A binder for this site on the dynein light chain of Ascaridoidea faced a problem of mixed chemistry. The surface was largely helical, with small hydrophobic side chains lying among acidic and basic ones, so covering the former meant finding a way to live with the latter. An antibody Fv was edited against it, each step starting from the best design so far, the current lead. Structures and outcomes alike were predictions, with no affinity measurements behind them.

Target sequence: MAFTKQTAVTLKSVDMAYERAMVAEAVAKNQILLEDSNEATIARAIKRRFDDLYGPSWQCVVGKSFGCYVTHQLNQFTHFYIGDYAVLLYKSV

Starting Fv: VH: EVQLQQSGPELVKPGASVKMSCKASGYTSDDIFMNWVKQSHGKSLEWIGRIYVALDSVFYNQKFKGKATLTVDKSSRTAHMELRSLTSADSALYFCVREDLRKDDVMAYWGQGTTVTVSS VL: DILLTQSPAILSVSPGERVSFSCRASQSVSNYLHWYQQRTNGSPRLVIKYATTLASGIPSRFSGSGSGTDFTLSINSVESEDIADYYCQQSSRSPPTFGGGTKLEIK

Backbone model:
């Protein structure tokens, strides 16, 4: 029997075009399916992809549960859940 | 400049499947979404889905899950859409639409469209 | 799905007149609203992105305004080449959706 990791996405708070947010979602899903993934490797992959695509100063936090309050550039913020992970992604000022 | 060339018109019978192609001219990055959009009679536009080429990640409009299958062949820079179990409701003009994630972040580059006509 | 309602269905104007196209969203889409032009037998062409930003290669007579739920595309002096259908499209929520379109005719 094949096993399945949960990768369902629920948006918490978004100030970002959904297409850009889908990139973050795709990177997160890709990383979660890796056998040795953890919160740090997922956060690093998302941050690095976004820095490469959209320029520097993206910040990413991944965990099971956390509070957050950050200052971010306009249209450059998403906070979502994927499986058991919470993801915060934003471009700092 | 990016140009998208789509395959020619399709005349098909109900119940059949059709697979159409969309080829990008010139060299392109894999950091793109390739989208597909249906334009029905009355000119309404509906998004079918998209594929993030770099990660081979596909996103579907729930309405088109099970109807459409999106794939990409990176070596030939060709995207494909297969429509199955065709009915007269599937008769439409189908566009491929490219988003360059490094430039526009919007559906900016449209192919010429492929007409599908489903008739008995 | 977010419903985009475009009004009116048809705009008829004389060359040189100012024209405005309306698009209303069923819920806020912030500034994630884009405008396309489609001439007869042609493909859609991006005109305005993110409510107000003129797309590459689009004449400066085109402009966009609005945010949230109410959006306007304007042409400040209509030319014969502007005869087309105009569509709004939102990218705030999946699935992206399009308005029903407004046809521009020249009297």

HC and LC mark the binder's heavy and light chains, numbered sequentially rather than by an antibody scheme. Residues without either label belong to the target.

Step 1 combined HC D31F and HC A54E. In CDR-H1, HC Asp31 had formed a salt bridge with Arg49 and rested against Leu53, close to the like charge of Asp52; HC Ala54 only grazed Arg49. With these edits, the predicted complex was far weaker. HC Glu54 took up a salt bridge to Arg49, but HC Phe31 found no steady contact. The new ion pair may have been a poor substitute for the old, though neither edit was tested alone.

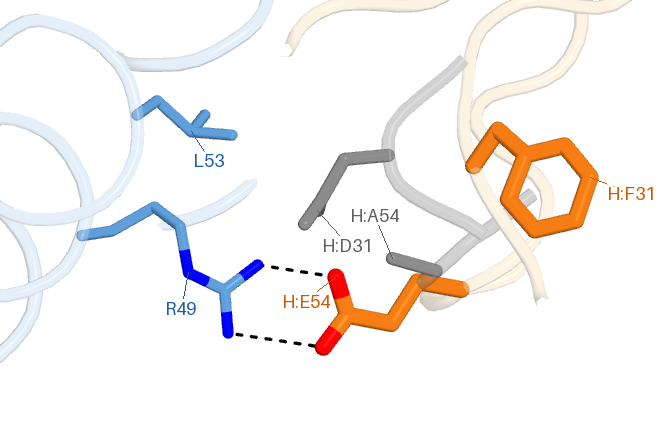
HC D31F and HC A54E near Arg49 and Leu53, with old side chains gray, new ones orange and target residues blue. In every panel, a dashed line is a polar contact in that particular model; the description keeps to bonds found in a majority of the models.

Step 2 made LC S91D in CDR-L3, where the serine had hydrogen bonded to Glu19 and, backbone to backbone, to Tyr18. The modelled interface was better, and this variant became the current lead. LC Asp91 kept the backbone bond, packed against Tyr18 and added hydrogen bonds to the backbones of Tyr18 and Glu19. These residues begin a helix, where exposed amides suit a carboxylate. Such capping probably outweighed the nearby charge of Glu19 and the loss of two salt bridges, HC Arg50 to Glu19 and HC Asp105 to Arg20.

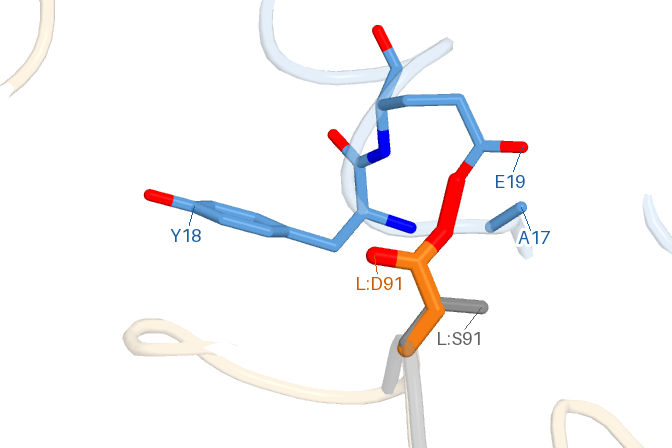
LC S91D beside Ala17, Tyr18 and Glu19.

Step 3 tried HC E99R in CDR-H3, replacing an acid that sat near the like-charged Glu19. Predicted affinity stayed about the same, and the edit was set aside. HC Arg99 packed against Glu19 and formed a salt bridge, while HC Arg102 lost its hydrogen bond to the Asp52 backbone. Gain and loss may have cancelled.

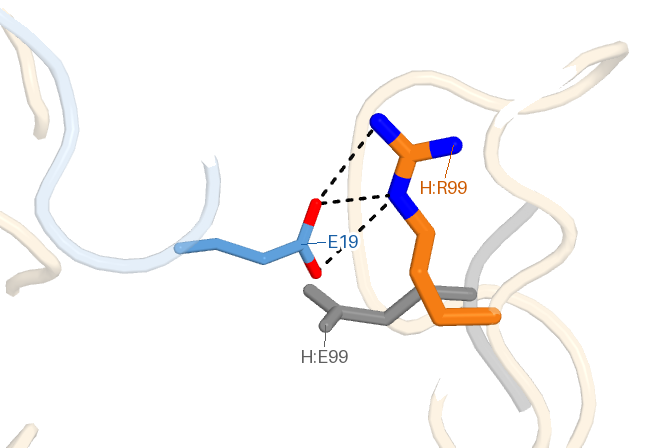
HC E99R beside Glu19.

Step 4 made HC D31E, lengthening the acid that met Arg49 and Leu53. The variant was expected to bind much as before and was not kept. Glutamate preserved both contacts and no longer crowded Asp52, which suggested that this repulsion had cost little.

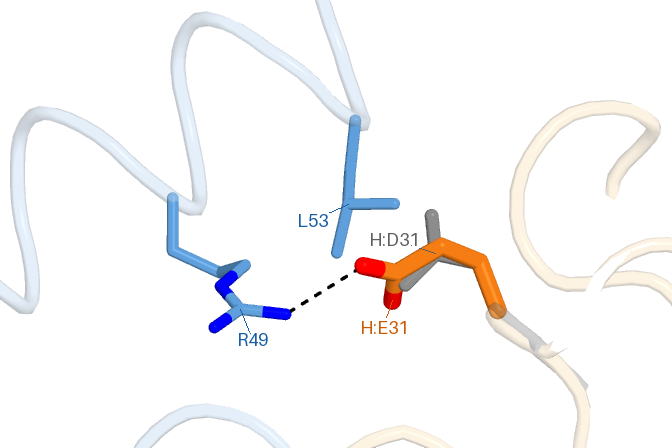
HC D31E with Arg49 and Leu53.

Step 5 paired HC S57V in CDR-H2 with LC N31S in CDR-L1. The old residues had only brushed Ala26 and Asn75, respectively. The predicted complex was tighter, and both edits entered the current lead. HC Val57 packed against Ala26, whereas LC Ser31 made no steady contact. Better hydrophobic coverage of the helix was a plausible reason, but the two contributions were not separated.

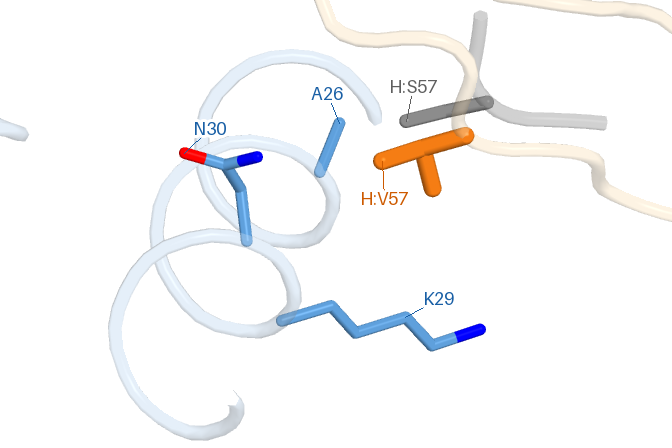
HC S57V near Ala26, Lys29 and Asn30.

Step 6 retried HC D31E in this new background, where the aspartate still contacted Arg49 and Leu53. The modelled interface roughly equalled that of the current lead, which stood. The salt bridge and packing again survived, so either length of acid seemed to serve.

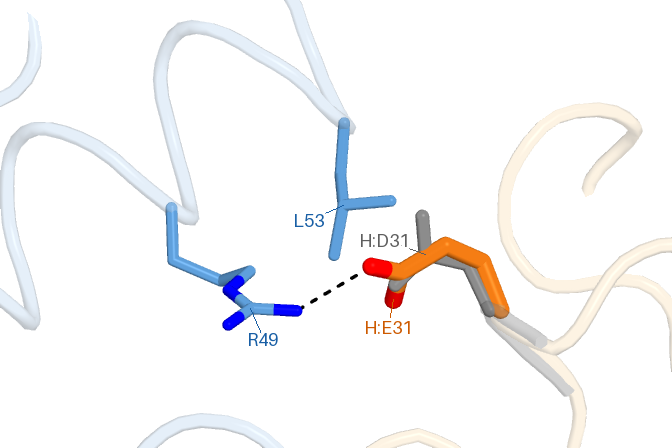
HC D31E with Arg49 and Leu53.

Step 7 made HC R50Q in CDR-H2, where the arginine lay against Met22. Predicted affinity went down, and the edit was dropped. HC Gln50 hydrogen bonded to Glu19 but left Met22, and LC Asp91 lost its packing and backbone hydrogen bond with Glu19. The long arginine had probably helped both by covering the methionine and by supplying positive charge among several acids.

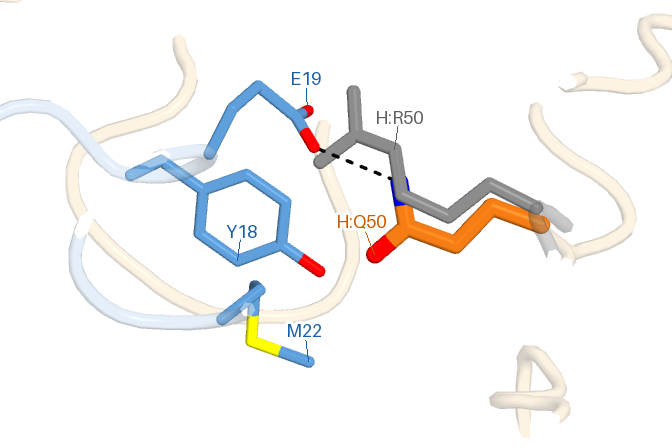
HC R50Q among Tyr18, Glu19 and Met22.

Step 8 combined HC E99R, HC M107K and LC S94V. HC Glu99 lay near Glu19, HC Met107 had no steady target contact, and LC Ser94 rested on Tyr18. This variant was expected to bind better, and all three edits joined the current lead. HC Arg99 formed its salt bridge with Glu19, LC Val94 offered Tyr18 a more hydrophobic partner, and HC Lys107 stayed out of contact. LC Asp91 also regained a hydrogen bond to the Tyr18 backbone. Since HC E99R alone had been neutral earlier, the gain probably involved the other edits or their combination.

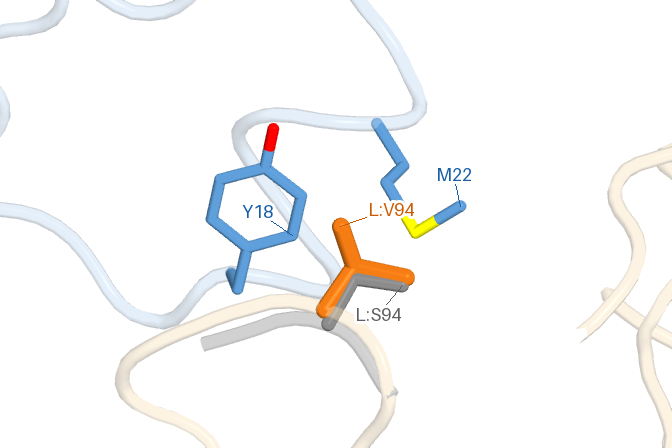
LC S94V near Tyr18 and Met22.

Step 9 made HC D31N, removing the charge that paired with Arg49 beside Leu53. The predicted complex was about as tight, and the edit was not adopted. HC Asn31 hydrogen bonded to Arg49 and kept the Leu53 packing, while HC Arg102 recovered its bond to the Asp52 backbone. A neutral polar partner apparently sufficed here.

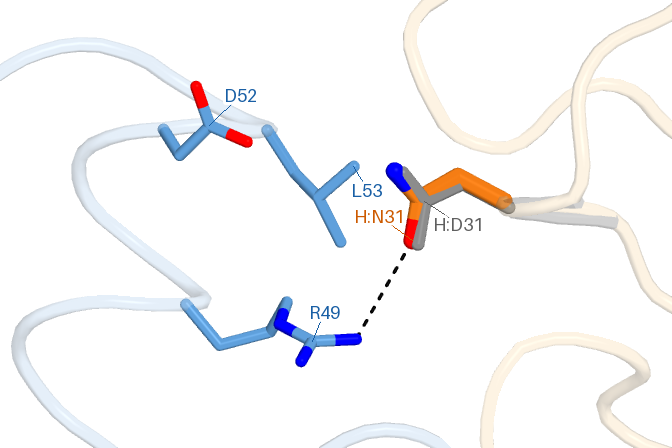
HC D31N with Arg49, Asp52 and Leu53.

Step 10 tried LC Y50N in CDR-L2, whose tyrosine just reached Ala17. The modelled interface was about level with the current lead, which was retained. LC Asn50 made no steady contact, and LC Asp91 lost a hydrogen bond to the Tyr18 backbone. The ring seemed to contribute little.

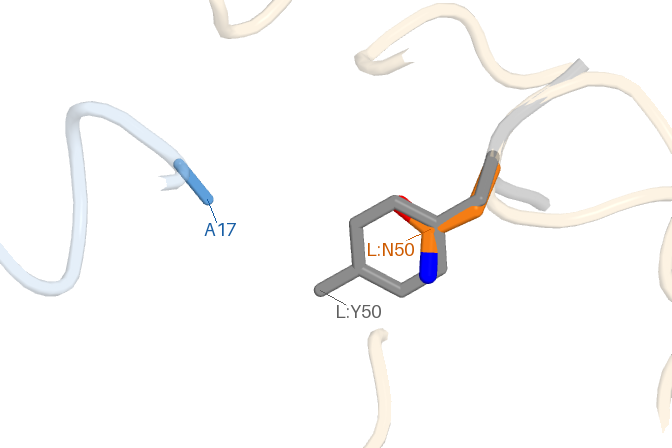
LC Y50N near Ala17.

Step 11 made LC R93L in CDR-L3, where the arginine packed against Leu11 on a target strand. Predicted affinity held roughly steady, so the arginine stayed. LC Leu93 only skimmed Leu11 and Tyr18, probably too lightly to profit from being hydrophobic.

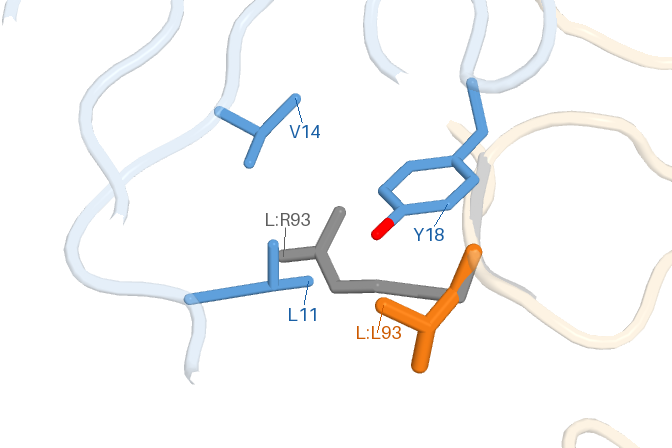
LC R93L near Leu11, Val14 and Tyr18.

Step 12 tried HC R102F in CDR-H3, replacing a residue that formed a salt bridge with Asp52 and leaned on Leu53. Binding was expected to be little different, and the edit was left out. HC Phe102 lost the bridge and scarcely met Leu53. Perhaps water competed well for this ion pair, leaving it little net value.

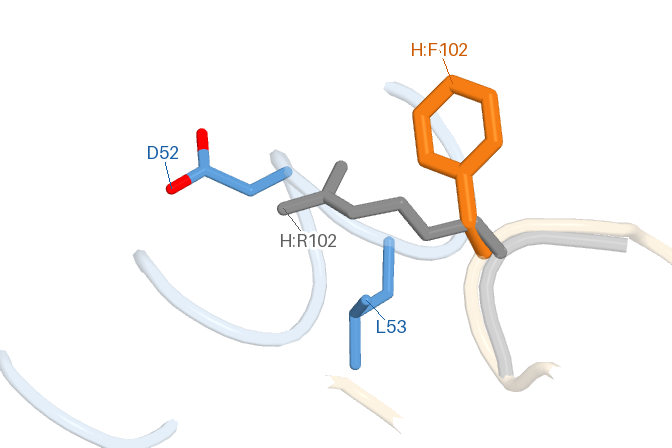
HC R102F near Asp52 and Leu53.

Step 13 combined HC L55W and LC Y32W. HC Leu55 had covered Ala26, Val27 and Asn30. LC Tyr32 had packed against Met16, Ala17 and Asn75, and hydrogen bonded to Asp15, Asn75 and the Met16 backbone. The predicted complex was weaker, and both edits were discarded. LC Trp32 kept the packing without the hydrogen bonds. HC Trp55 left Ala26 and reached toward Gln31, while the links from HC Tyr52 to Arg49 and HC Asp104 to Arg20 disappeared. The added bulk may have disturbed the fit along the helix.

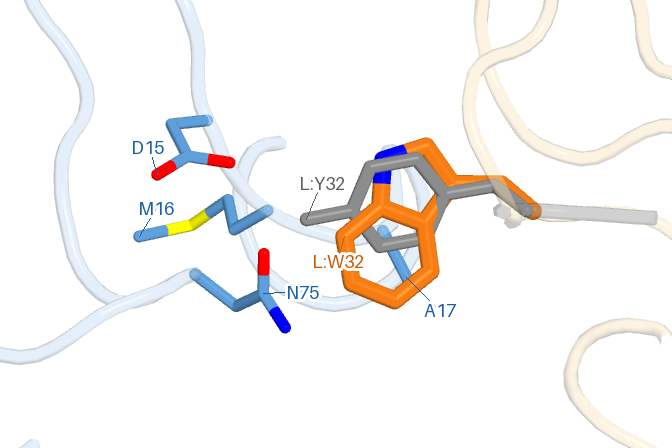
LC Y32W beside Asp15, Met16, Ala17 and Asn75.

Step 14 paired HC R102H with LC Y32F, altering the partner of Asp52 and Leu53 and the ring bonded to Asp15, Met16 and Asn75. The modelled interface was comparable to that of the current lead, which stood. HC His102 only grazed Leu53, and LC Phe32 kept its packing but made no hydrogen bonds. The tyrosine's ring therefore seemed to matter more than its hydroxyl.

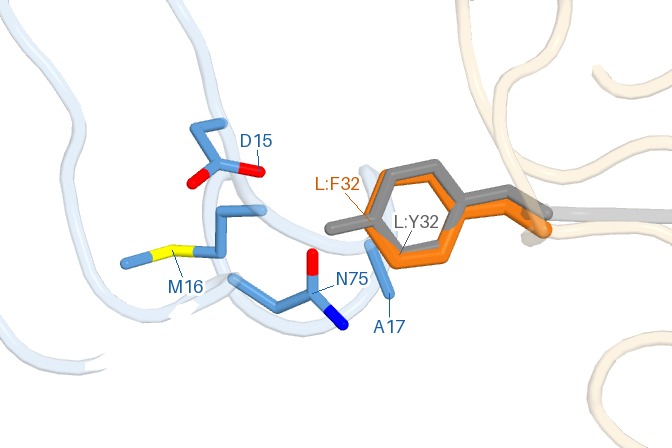
LC Y32F beside Asp15, Met16, Ala17 and Asn75.

Step 15 combined HC D31S, at the contact with Arg49 and Leu53, and HC F59G, whose phenylalanine spanned Met22, Glu25, Ala26 and Lys29. Predicted affinity fell sharply, and neither edit was kept. HC Ser31 barely reached Leu53, HC Gly59 made no steady contact, and LC Tyr32 lost its bonds to Asp15 and Met16. Uncovering two turns of helix was a likely cause, although losing a partner for Arg49 could also have contributed.

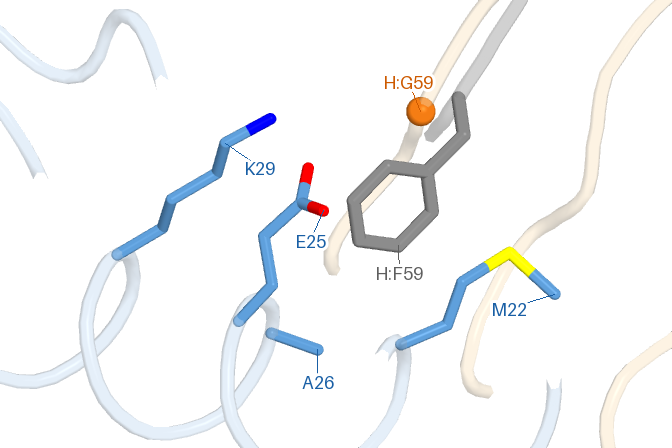
HC F59G near Met22, Glu25, Ala26 and Lys29.

Step 16 paired HC V57I, where valine touched Ala26 and Lys29, with LC Y32W, where tyrosine lay against Met16, Ala17 and Asn75. The variant was expected to bind about equally well and was not carried forward. HC Ile57 extended its packing to Asn30, and LC Trp32 again packed without hydrogen bonding. This pointed to HC L55W as the likelier liability in step 13, unless the isoleucine was masking a cost here.

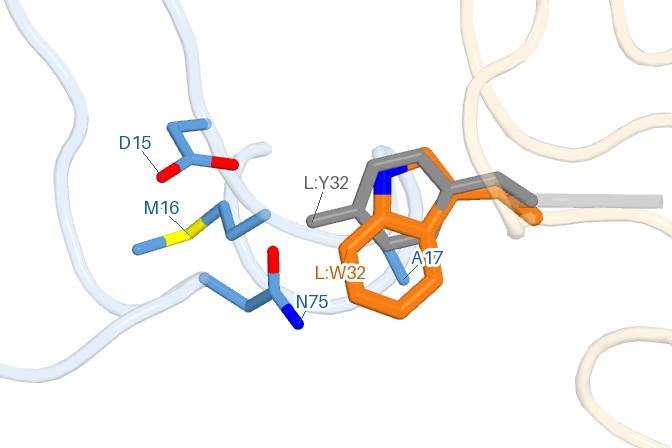
LC Y32W with Asp15, Met16, Ala17 and Asn75.

Step 17 combined HC R50K and HC Y52E. HC Arg50 had rested on Met22, while HC Tyr52 packed against Ala26 and hydrogen bonded to Arg49. The predicted complex was much weaker, and the pair was rejected. Both packing contacts persisted and HC Glu52 gained a salt bridge to Arg49, but LC Asp91 lost much of its hold on Tyr18 and Glu19. A carboxylate may have been costly to bury where a ring had been, though the lysine's share remained unknown.

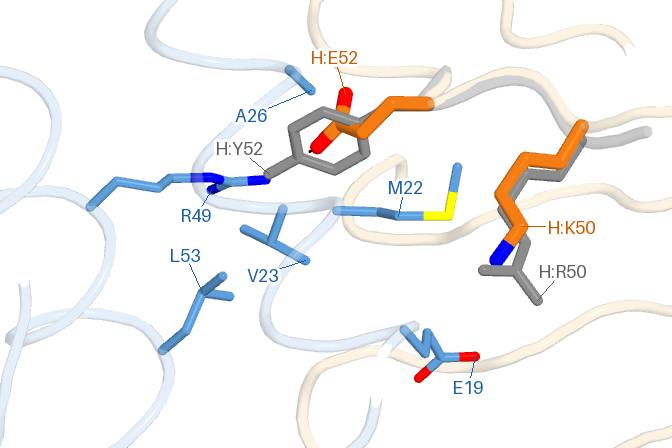
HC Y52E and HC R50K near Glu19, Met22, Val23, Ala26, Arg49 and Leu53.

Step 18 made LC D91S, reverting the residue that packed on Tyr18 and bonded to the backbones of Tyr18 and Glu19. The modelled interface was worse, so the aspartate stayed. LC Ser91 retained only the backbone-to-backbone bond with Tyr18, supporting the idea that the carboxylate capped the helix.

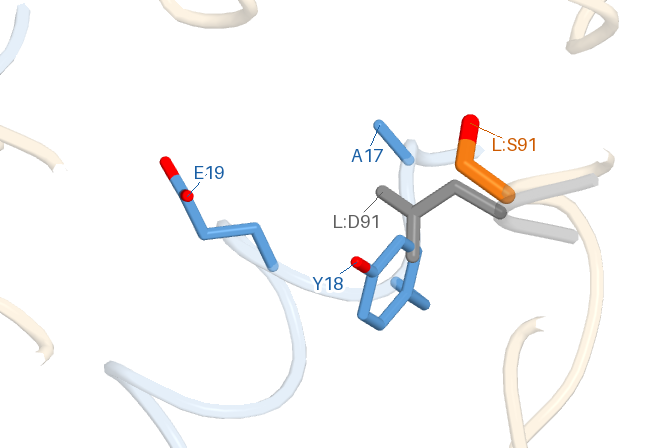
LC D91S beside Ala17, Tyr18 and Glu19.

The best design overall was the lead from step 8, carrying HC S57V, E99R and M107K with LC N31S, S91D and S94V. It was predicted to bind far better than the starting Fv, and its interface was modelled with confidence.

Final Fv: VH: EVQLQQSGPELVKPGASVKMSCKASGYTSDDIFMNWVKQSHGKSLEWIGRIYVALDVVFYNQKFKGKATLTVDKSSRTAHMELRSLTSADSALYFCVRRDLRKDDVKAYWGQGTTVTVSS VL: DILLTQSPAILSVSPGERVSFSCRASQSVSSYLHWYQQRTNGSPRLVIKYATTLASGIPSRFSGSGSGTDFTLSINSVESEDIADYYCQQDSRVPPTFGGGTKLEIK

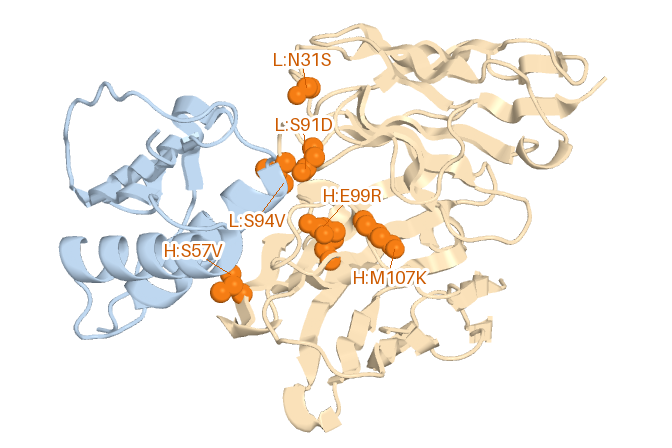
The whole final complex, with the target pale blue, the binder pale orange and side chains that differ from the start as orange spheres.

Taken together, the predictions favored a binder that capped the helix beginning at Tyr18 and covered its face. The clearest preference was for LC Asp91 against the backbone of Tyr18 and Glu19, followed by HC Arg50 over Met22. Along the helix from Glu19 to Asn30, the favored design used rings at HC Phe33, HC Tyr52 and HC Phe59, with aliphatic side chains at HC Leu55, HC Val57 and HC Leu101, though this evidence came from combined edits or contacts alone. LC Val94 on Tyr18 and HC Arg99 at Glu19 likewise helped only as part of a group.

Elsewhere the predictions allowed more freedom. Arg49 accepted aspartate, glutamate or asparagine at HC position 31, all three aromatic rings tried could pack at LC position 32, and HC Arg102, LC Tyr50 and LC Arg93 were replaceable. They argued against serine at LC position 91 and glutamine at HC position 50. More tentatively, they disfavored removing the rings of HC Tyr52 or HC Phe59, enlarging HC Leu55, or leaving HC position 31 out of touch with Arg49. A new salt bridge was never, by itself, a reliable sign of tighter predicted binding.